An isoleucine sits in the middle of this binding site, a greasy side chain on a helix otherwise rich in charged ones. It belongs to our target, phage tail assembly chaperone G from Clostridia.

The target sequence: MKIVVKNKEYDSGKLGRKKYKEYSEVREDLSDEGKSYTDADLDRMVKVIVTLFDNQFTEDDINEDFEVSDIIYNFLRFDIEIGEKLTEKLDKTNNLFMIGKK

The starting design, a 91-residue minibinder: DEALRKLIRRLIFRLQQYAIVAAEEGNEDEAEAFKKAIENLRTLLRHGVSTEALKKFLKSVTDKKVLKVLVRSLLLFGYPELYREFKDRVQ

Folding the sequences together gives this model.
């Protein structure tokens, strides 16, 4: 996954269990229908974004460089990308188990 | 039942994310296609949820990207049997 912060492009590292746990806790809290994003929710999104990128930039860097809509957009985009990557790996594993013919 | 209702609510939320991201990227037709699928799934929740009703909905989806998201989300959300039934349609 990639992000531009203060005109510099960064790549996320490996999505390890600790990074995934922090991300998934925020995702679950925000998945409630009808929930409005509070300032505390935005702060959690920013913290997750920084964690996903191994602290290569800071929360202050995001809060100074991004509009609120950019914070939300990037969080949702990363949630989509993580889910798509997980689905792709699950699909490969499922296809391997379904390959029972020669 | 309650598990299938949870699946449908998770599908709705994932489609909402795709709709928001598509709109932010300027893809308004794509966002509207996702929104239409959301409304159809909400209607399904109101009329009583069944595996047969969900399959009928999936068969009715004409937008290829919407169908791809829905079908791949079945695998992501732990319904591999449903995924396998529809995966041919999401090249």
């Amino acid at each position: 996954m990639k992000i531009v912060v203060k005109n510099k492009e960064y790549d996320s590292g490996k999505l390890g269990r600790k990074k995934y746990k922090e991300y998934s806790e925020v995702r679950e809290d925000l998945s409630d229908e009808g929930k409005s994003y509070t300032d505390a929710d935005l702060d959690r999104m920013v913290k997750v974004i920084v964690t996903l990128f191994d602290n290569q930039f800071t929360e202050d860097d995001i809060n100074e460089d991004f509009e609120v809509s950019d914070i939300i957009y990037n969080f949702l985009r990363f949630d989509i990308e993580i889910g798509e990557k997980l689905t792709e790996k699950l699909d490969k594993t499922n296809n391997l188990f379904m390959i029972g013919k020669k | 039942d309650e598990a299938l209702r949870k699946l449908i609510r998770r599908l709705i939320f994932r489609l909402q994310q795709y709709a928001i991201v598509a709109a932010e990227e300027g893809n308004e037709d794509e966002a509207e296609a996702f929104k239409k699928a959301i409304e159809n799934l909400r209607t399904l929740l109101r009329h009583g949820v069944s595996t047969e009703a969900l399959k009928k909905f999936l068969k009715s989806v004409t937008d290829k990207k919407v169908l791809k998201v829905l079908v791949r989300s079945l695998l992501l959300f732990g319904y591999p049997e449903l995924y396998r039934e529809f995966k041919d349609r999401v090249q």

The binder's first helix lies across that isoleucine, Ile80, and the target's nearby Tyr73 and Leu76. Its fourth and fifth helices meet the target from Gly83 onward. A script makes each swap in the parent sequence, meaning the best design so far. Every structure and outcome here is predicted, and nothing comes from a binding measurement.

## Mutant 1: Glu24Tyr

Glu24, in the binder's first helix, rests against the target's Tyr73. Swap it for tyrosine and predicted binding improves. The new ring keeps that contact, reaches target Ser69 and Asp70, and hydrogen bonds to Asp70. It probably helps by covering more surface while removing a negative charge near an aspartate. Glu24Tyr joins the parent sequence.

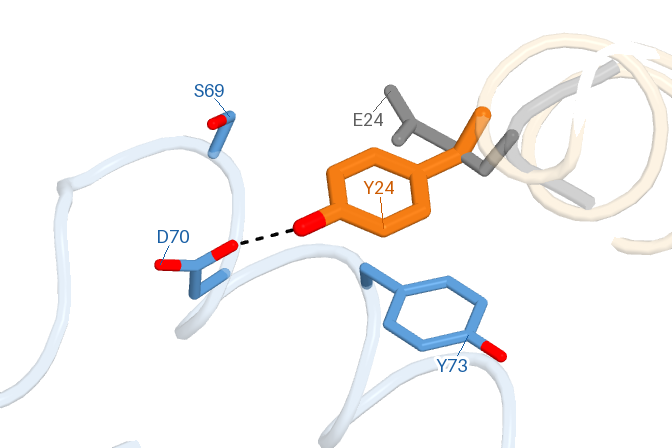
Glu24Tyr, with the old side chain in gray, the new one in orange, and target Ser69, Asp70 and Tyr73 in blue. In every panel, a dashed line is a polar contact in that particular model; the discussion ignores those that don't recur across predictions.

## Mutant 2: Phe13Gln

On the same helix, Phe13 leans on target Leu30 and Ser31. With Phe13Gln in place, the binder is predicted to match the parent sequence. Glutamine gives up Leu30 but hydrogen bonds to the backbone of Ser31, apparently an even trade. Phe13 stays.

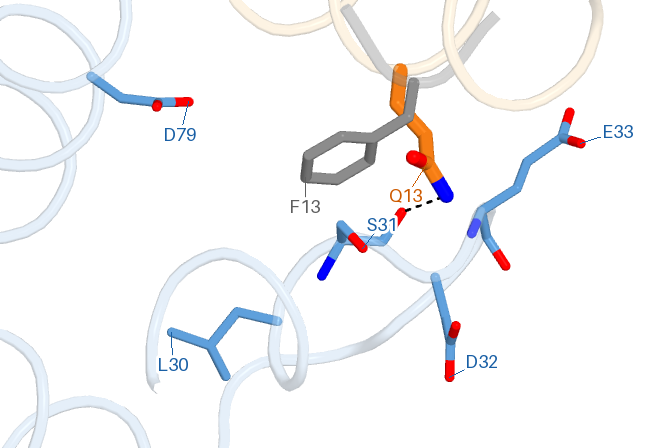
Phe13Gln beside target Leu30, Ser31 and Asp32.

## Mutant 3: Gly78Glu

Gly78 sits in a binder loop with no lasting contact to the target. Introduce Gly78Glu and you get essentially no shift in computed binding. The glutamate finds no steady partner either, which likely explains why. The swap is dropped.

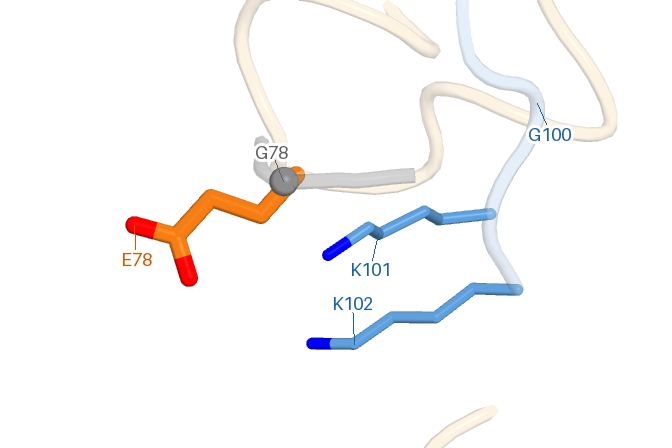
Gly78Glu with target Gly100, Lys101 and Lys102.

## Mutant 4: Arg14Glu

The binder's Arg14, in the first helix, hydrogen bonds to the backbone of target Ile80. The consequence of reversing its charge is far worse predicted binding. Glutamate cannot donate that bond, and it lands close to the target's negative Asp79. The lost bond and the repulsion probably both hurt, so Arg14 remains.

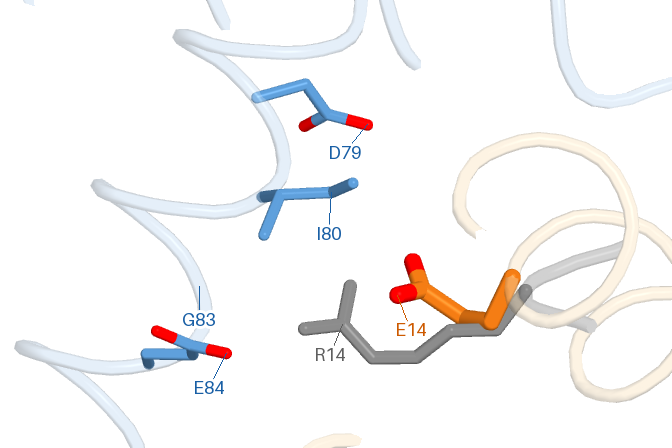
Arg14Glu among target Asp79, Ile80, Gly83 and Glu84.

## Mutant 5: Leu76Gln

The binder has its own Leu76, in the fourth helix, lying against target Gly83. With glutamine there, the modelled binder underperforms the parent sequence. Gln76 only grazes target Gly83 and Thr87, and binder Arg14 loses its backbone hydrogen bond. Glycine leaves a shallow spot on a helix surface, which a nonpolar side chain seems to cover better. The swap is discarded.

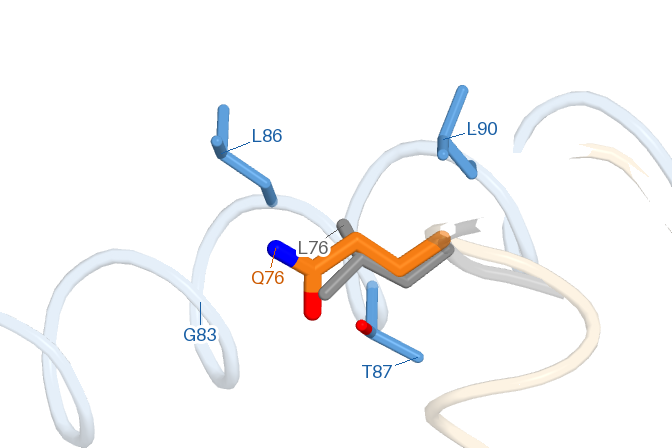
Leu76Gln facing target Gly83, Leu86, Thr87 and Leu90.

## Mutant 6: Leu76Arg

Replace that same leucine over Gly83 with arginine, and what you get is a decline in predicted binding. Arginine still reaches the glycine, but brings its positive charge near target Arg27. A new salt bridge from binder Arg14 to target Asp79 does not make up the difference. Both polar replacements fall short, suggesting a hydrophobic preference, and leucine stays.

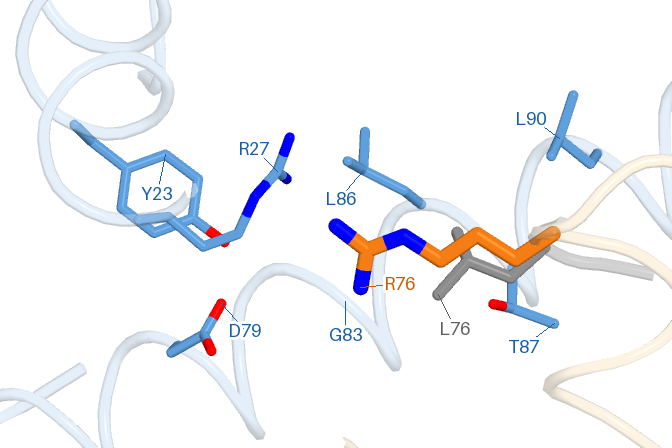
Leu76Arg with target Arg27, Asp79, Gly83 and Leu86.

## Mutant 7: Arg84Ser

Arg84, in the binder's fifth helix, touches target Asn94 and Met98 in the starting model but has no stable contact in the current parent. When it becomes serine, predicted binding holds. Serine just brushes Asn94, and the arginine apparently has little to lose. The parent sequence is unchanged.

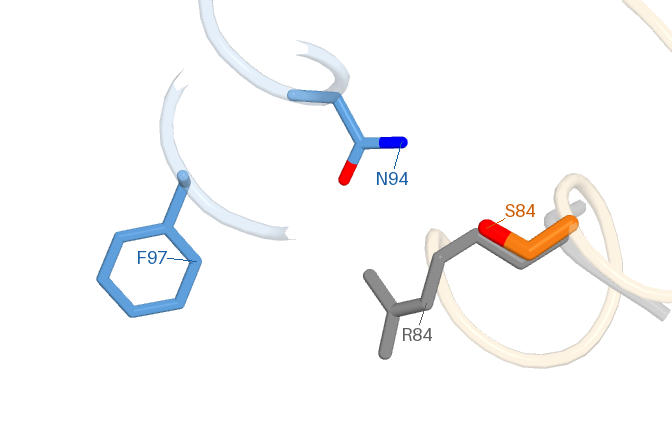
Arg84Ser near target Asn94 and Phe97.

## Mutant 8: Arg84Leu

With leucine in place of the same loosely engaged arginine, the binder is computed to perform on a par with its parent. Leu84 makes only glancing contact with target Met98. Charged, small and greasy side chains fare alike here, so the position probably contributes little. Arg84 is retained.

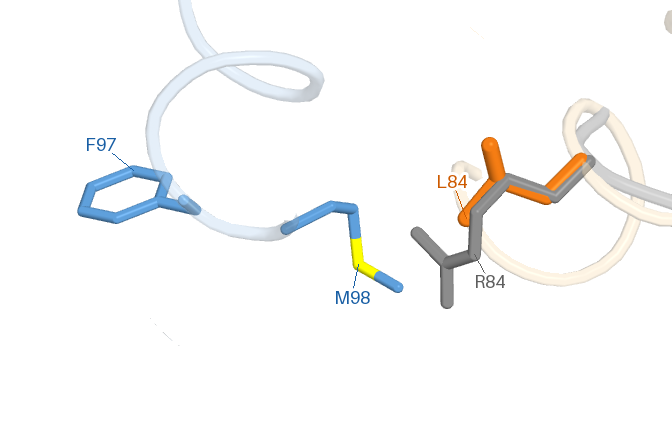
Arg84Leu near target Phe97 and Met98.

## Mutant 9: Gln17Ala

Gln17, midway along the binder's first-helix contact surface, hydrogen bonds to target Asp79 and touches Ile80. Introduce Gln17Ala and you get a large improvement in predicted binding.

Alanine nestles against target Leu76 and Ile80. Around it, binder Arg10 gains a salt bridge to target Glu28, Arg14 reaches target Gly83, and Val21 reaches target Arg77, although Arg42 loses its bridge to target Glu33. A small side chain likely lets the whole helix settle closer, which can be worth more than a hydrogen bond. Gln17Ala is carried forward.

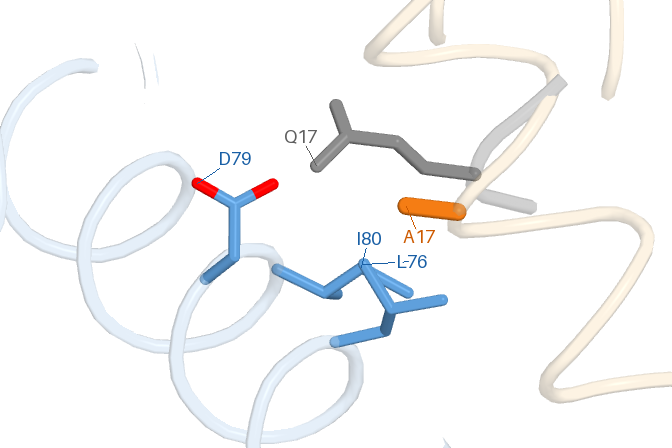
Gln17Ala against target Leu76, Asp79 and Ile80.

## Mutant 10: Val21Leu

One turn along, binder Val21 sits among target Tyr73, Leu76, Arg77 and Ile80. The swap here is to leucine, and modelled binding worsens. Leucine touches the same residues, but binder Glu25 no longer rests on Tyr73. Valine may already fill the space, leaving extra bulk to disturb its neighbors. Val21 stays.

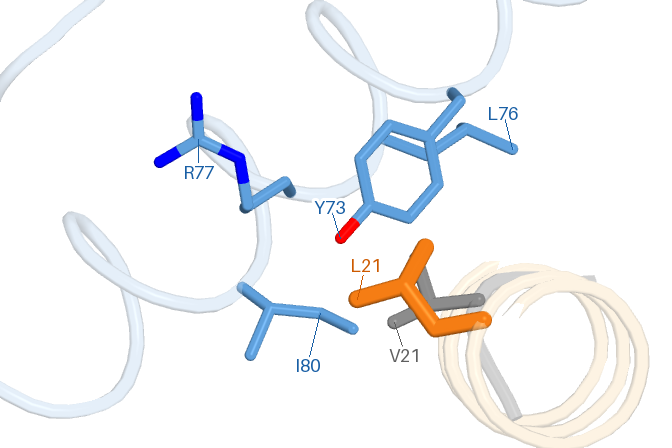
Val21Leu among target Tyr73, Leu76, Arg77 and Ile80.

## Mutant 11: Leu75Gln

In the binder's fourth helix, Leu75 presses against target Leu90 and Asp91. With Leu75Gln in place, the binder is expected to fall behind the parent sequence. Glutamine keeps only Leu90, and binder Arg14 loses its bond to the target backbone. A polar amide is presumably a poorer partner for Leu90, and the swap is set aside.

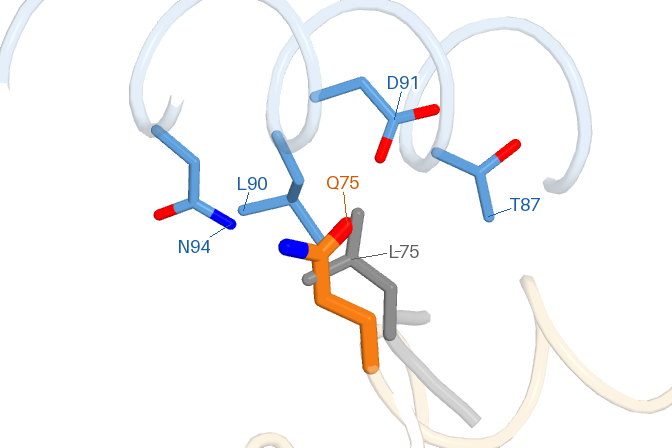
Leu75Gln facing target Thr87, Leu90, Asp91 and Asn94.

## Mutant 12: Arg9Lys

Early in the binder's first helix, Arg9 skims target Ser31 and Asp32. Put lysine there and you see no real change in predicted binding. Lysine has the same charge and the same faint contacts, so the target likely sees little difference. Arg9 remains.

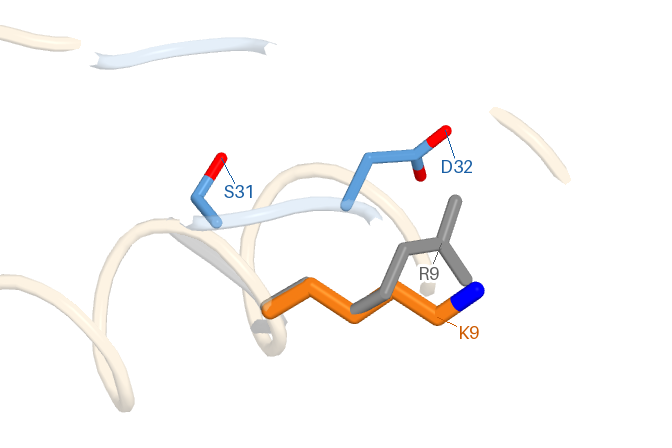
Arg9Lys beside target Ser31 and Asp32.

## Mutant 13: Ala17Ile

The binder's Ala17 lies against target Leu76 and Ile80. When it grows to isoleucine, computed binding worsens. Isoleucine touches both residues, but the binder loses the contacts of Arg10 with target Glu28, Phe13 with Leu30, and Arg14 with Gly83, while Arg42 regains its bridge to Glu33.

This partly restores the pattern seen with glutamine, suggesting that small size matters more here than hydrophobicity. Alanine is kept.

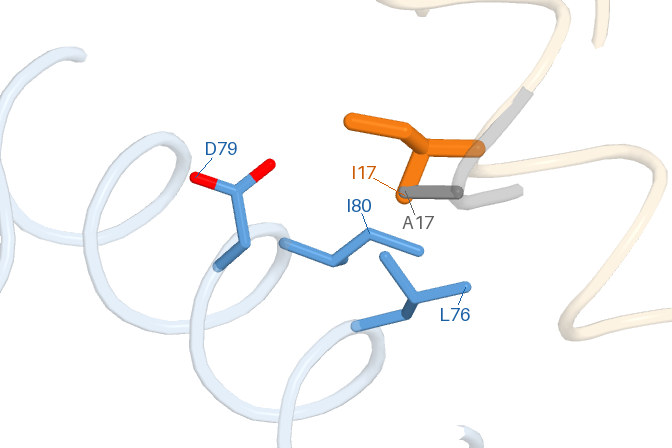
Ala17Ile against target Leu76, Asp79 and Ile80.

## Mutant 14: Arg9Glu

This swap reverses the charge of binder Arg9, which lightly touches target Ser31 and Asp32. With Arg9Glu in place, the binder is predicted to equal its parent. Glutamate contacts target Glu33 and sits near the like-charged Asp32, but binder Lys6 gains salt bridges to target Glu28 and Asp32 and a hydrogen bond to Ser31. These effects may cancel. The swap is not kept.

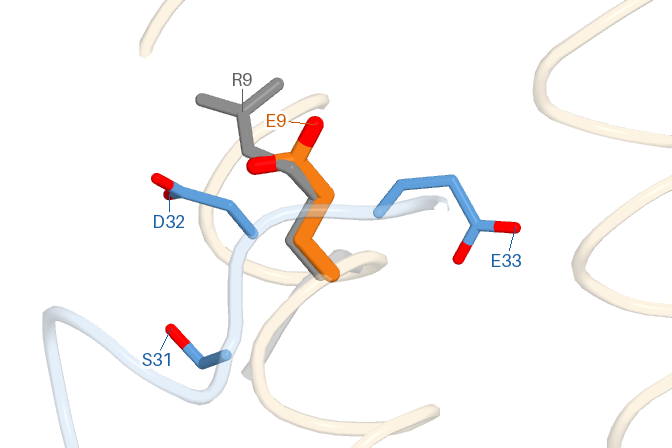
Arg9Glu beside target Ser31, Asp32 and Glu33.

## Mutant 15: Arg9Phe

Trade the same arginine, at the fringe of Ser31 and Asp32, for phenylalanine, and you get about the same modelled binding. The ring leans on target Glu33, while binder Arg72 loses a salt bridge to target Asp91. Position 9 seems peripheral enough to accept very different chemistries. The parent sequence stands.

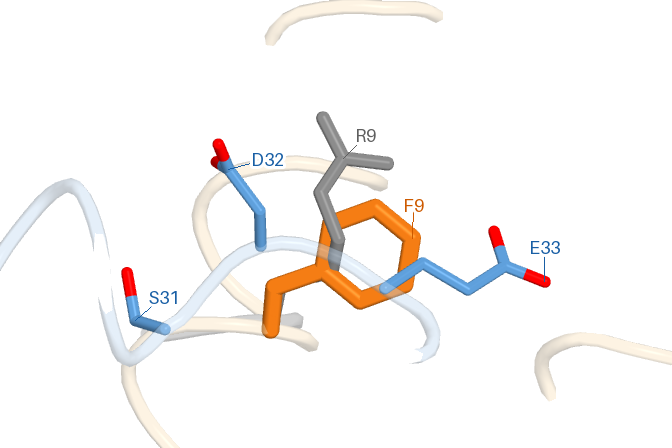
Arg9Phe with target Ser31, Asp32 and Glu33.

## Mutant 16: Gln91Tyr

Gln91, at the binder's C terminus, has no consistent partner on the target. Change it to tyrosine and predicted binding holds steady. The ring scarcely reaches target Asp91, which loses its salt bridge with binder Arg72. A chain end may be too mobile to add much, and Gln91 stays.

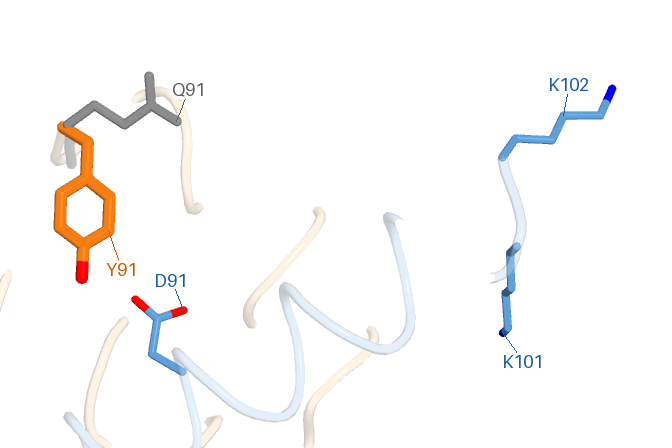
Gln91Tyr with target Asp91, Lys101 and Lys102.

## Mutant 17: Ile12Arg

Ile12, in the binder's first helix, makes no sustained contact with the target. With Ile12Arg in place, the binder is predicted to outperform the parent sequence. Arginine only brushes target Ser31 and Glu33, so direct contacts do not explain the gain. Longer-range attraction to this acidic stretch is one possibility. Ile12Arg joins the parent sequence.

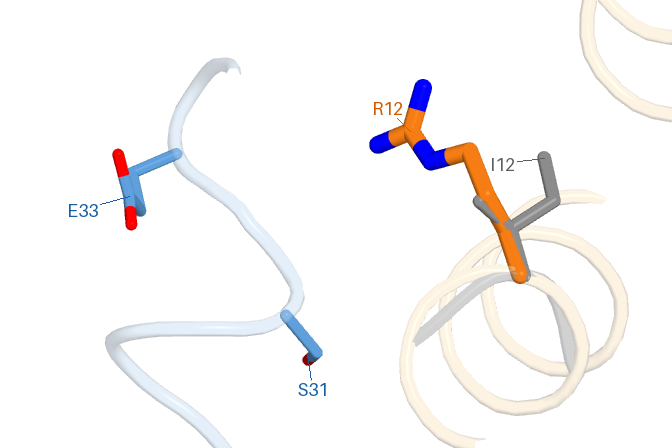
Ile12Arg near target Ser31 and Glu33.

## Mutant 18: Tyr83Leu

From the binder's fifth helix, Tyr83 hydrogen bonds to target Asp91. Introduce Tyr83Leu and you get a steep decline in predicted binding. Leucine has no hydroxyl for that bond and merely grazes target Phe97.

Other contacts shift too. Some form, but binder Leu75 lets go of target Asp91, binder Leu76 leaves target Gly83, and binder Arg14 trades its backbone bond for a salt bridge to target Asp79. The tyrosine may help position this whole side of the binder, and it stays.

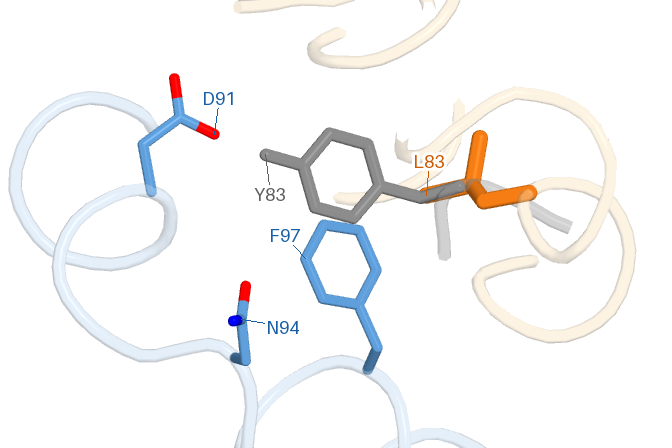
Tyr83Leu with target Asp91, Asn94 and Phe97.

## What this target wants

The best design is Ile12Arg/Gln17Ala/Glu24Tyr. It is predicted to bind far better than the starting design, and its interface is modelled with confidence.

Its sequence: DEALRKLIRRLRFRLQAYAIVAAYEGNEDEAEAFKKAIENLRTLLRHGVSTEALKKFLKSVTDKKVLKVLVRSLLLFGYPELYREFKDRVQ

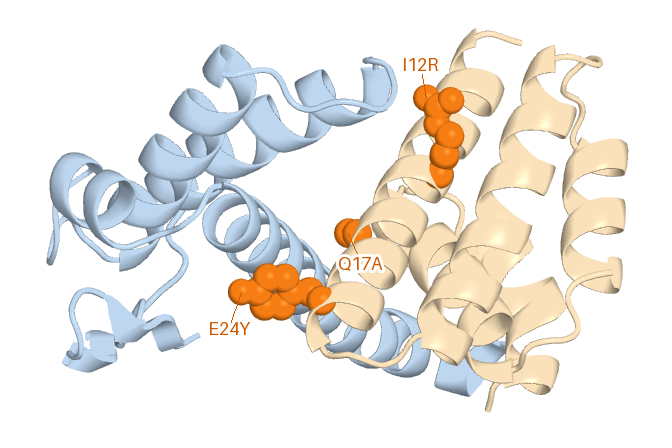
The final complex, with the target in pale blue, the binder in pale orange, and the Ile12Arg/Gln17Ala/Glu24Tyr side chains as orange spheres.

The predictions favor a helix that fits snugly over the target's Tyr73, Leu76 and Ile80. On the binder, that means a small residue at 17, valine rather than leucine at 21, and a tyrosine at 24 that can reach target Asp70. They also favor arginine at 14, bonding to the backbone of Ile80, and at 12, where the reason is less clear.

Farther along the site, the models prefer leucines at binder positions 75 and 76, covering target Leu90 and Gly83, and a tyrosine at 83 to bond with target Asp91. Binder positions 9, 13, 78, 84 and 91 tolerate the swaps tried.

The predictions argue against extra bulk at 17 or 21, a negative charge at 14, polar replacements at 75 or 76, and giving up the tyrosine at 83. Each hydrogen bond is best judged in context: those from Arg14 and Tyr83 appear worth protecting, while at position 17 the models favor a closer fit.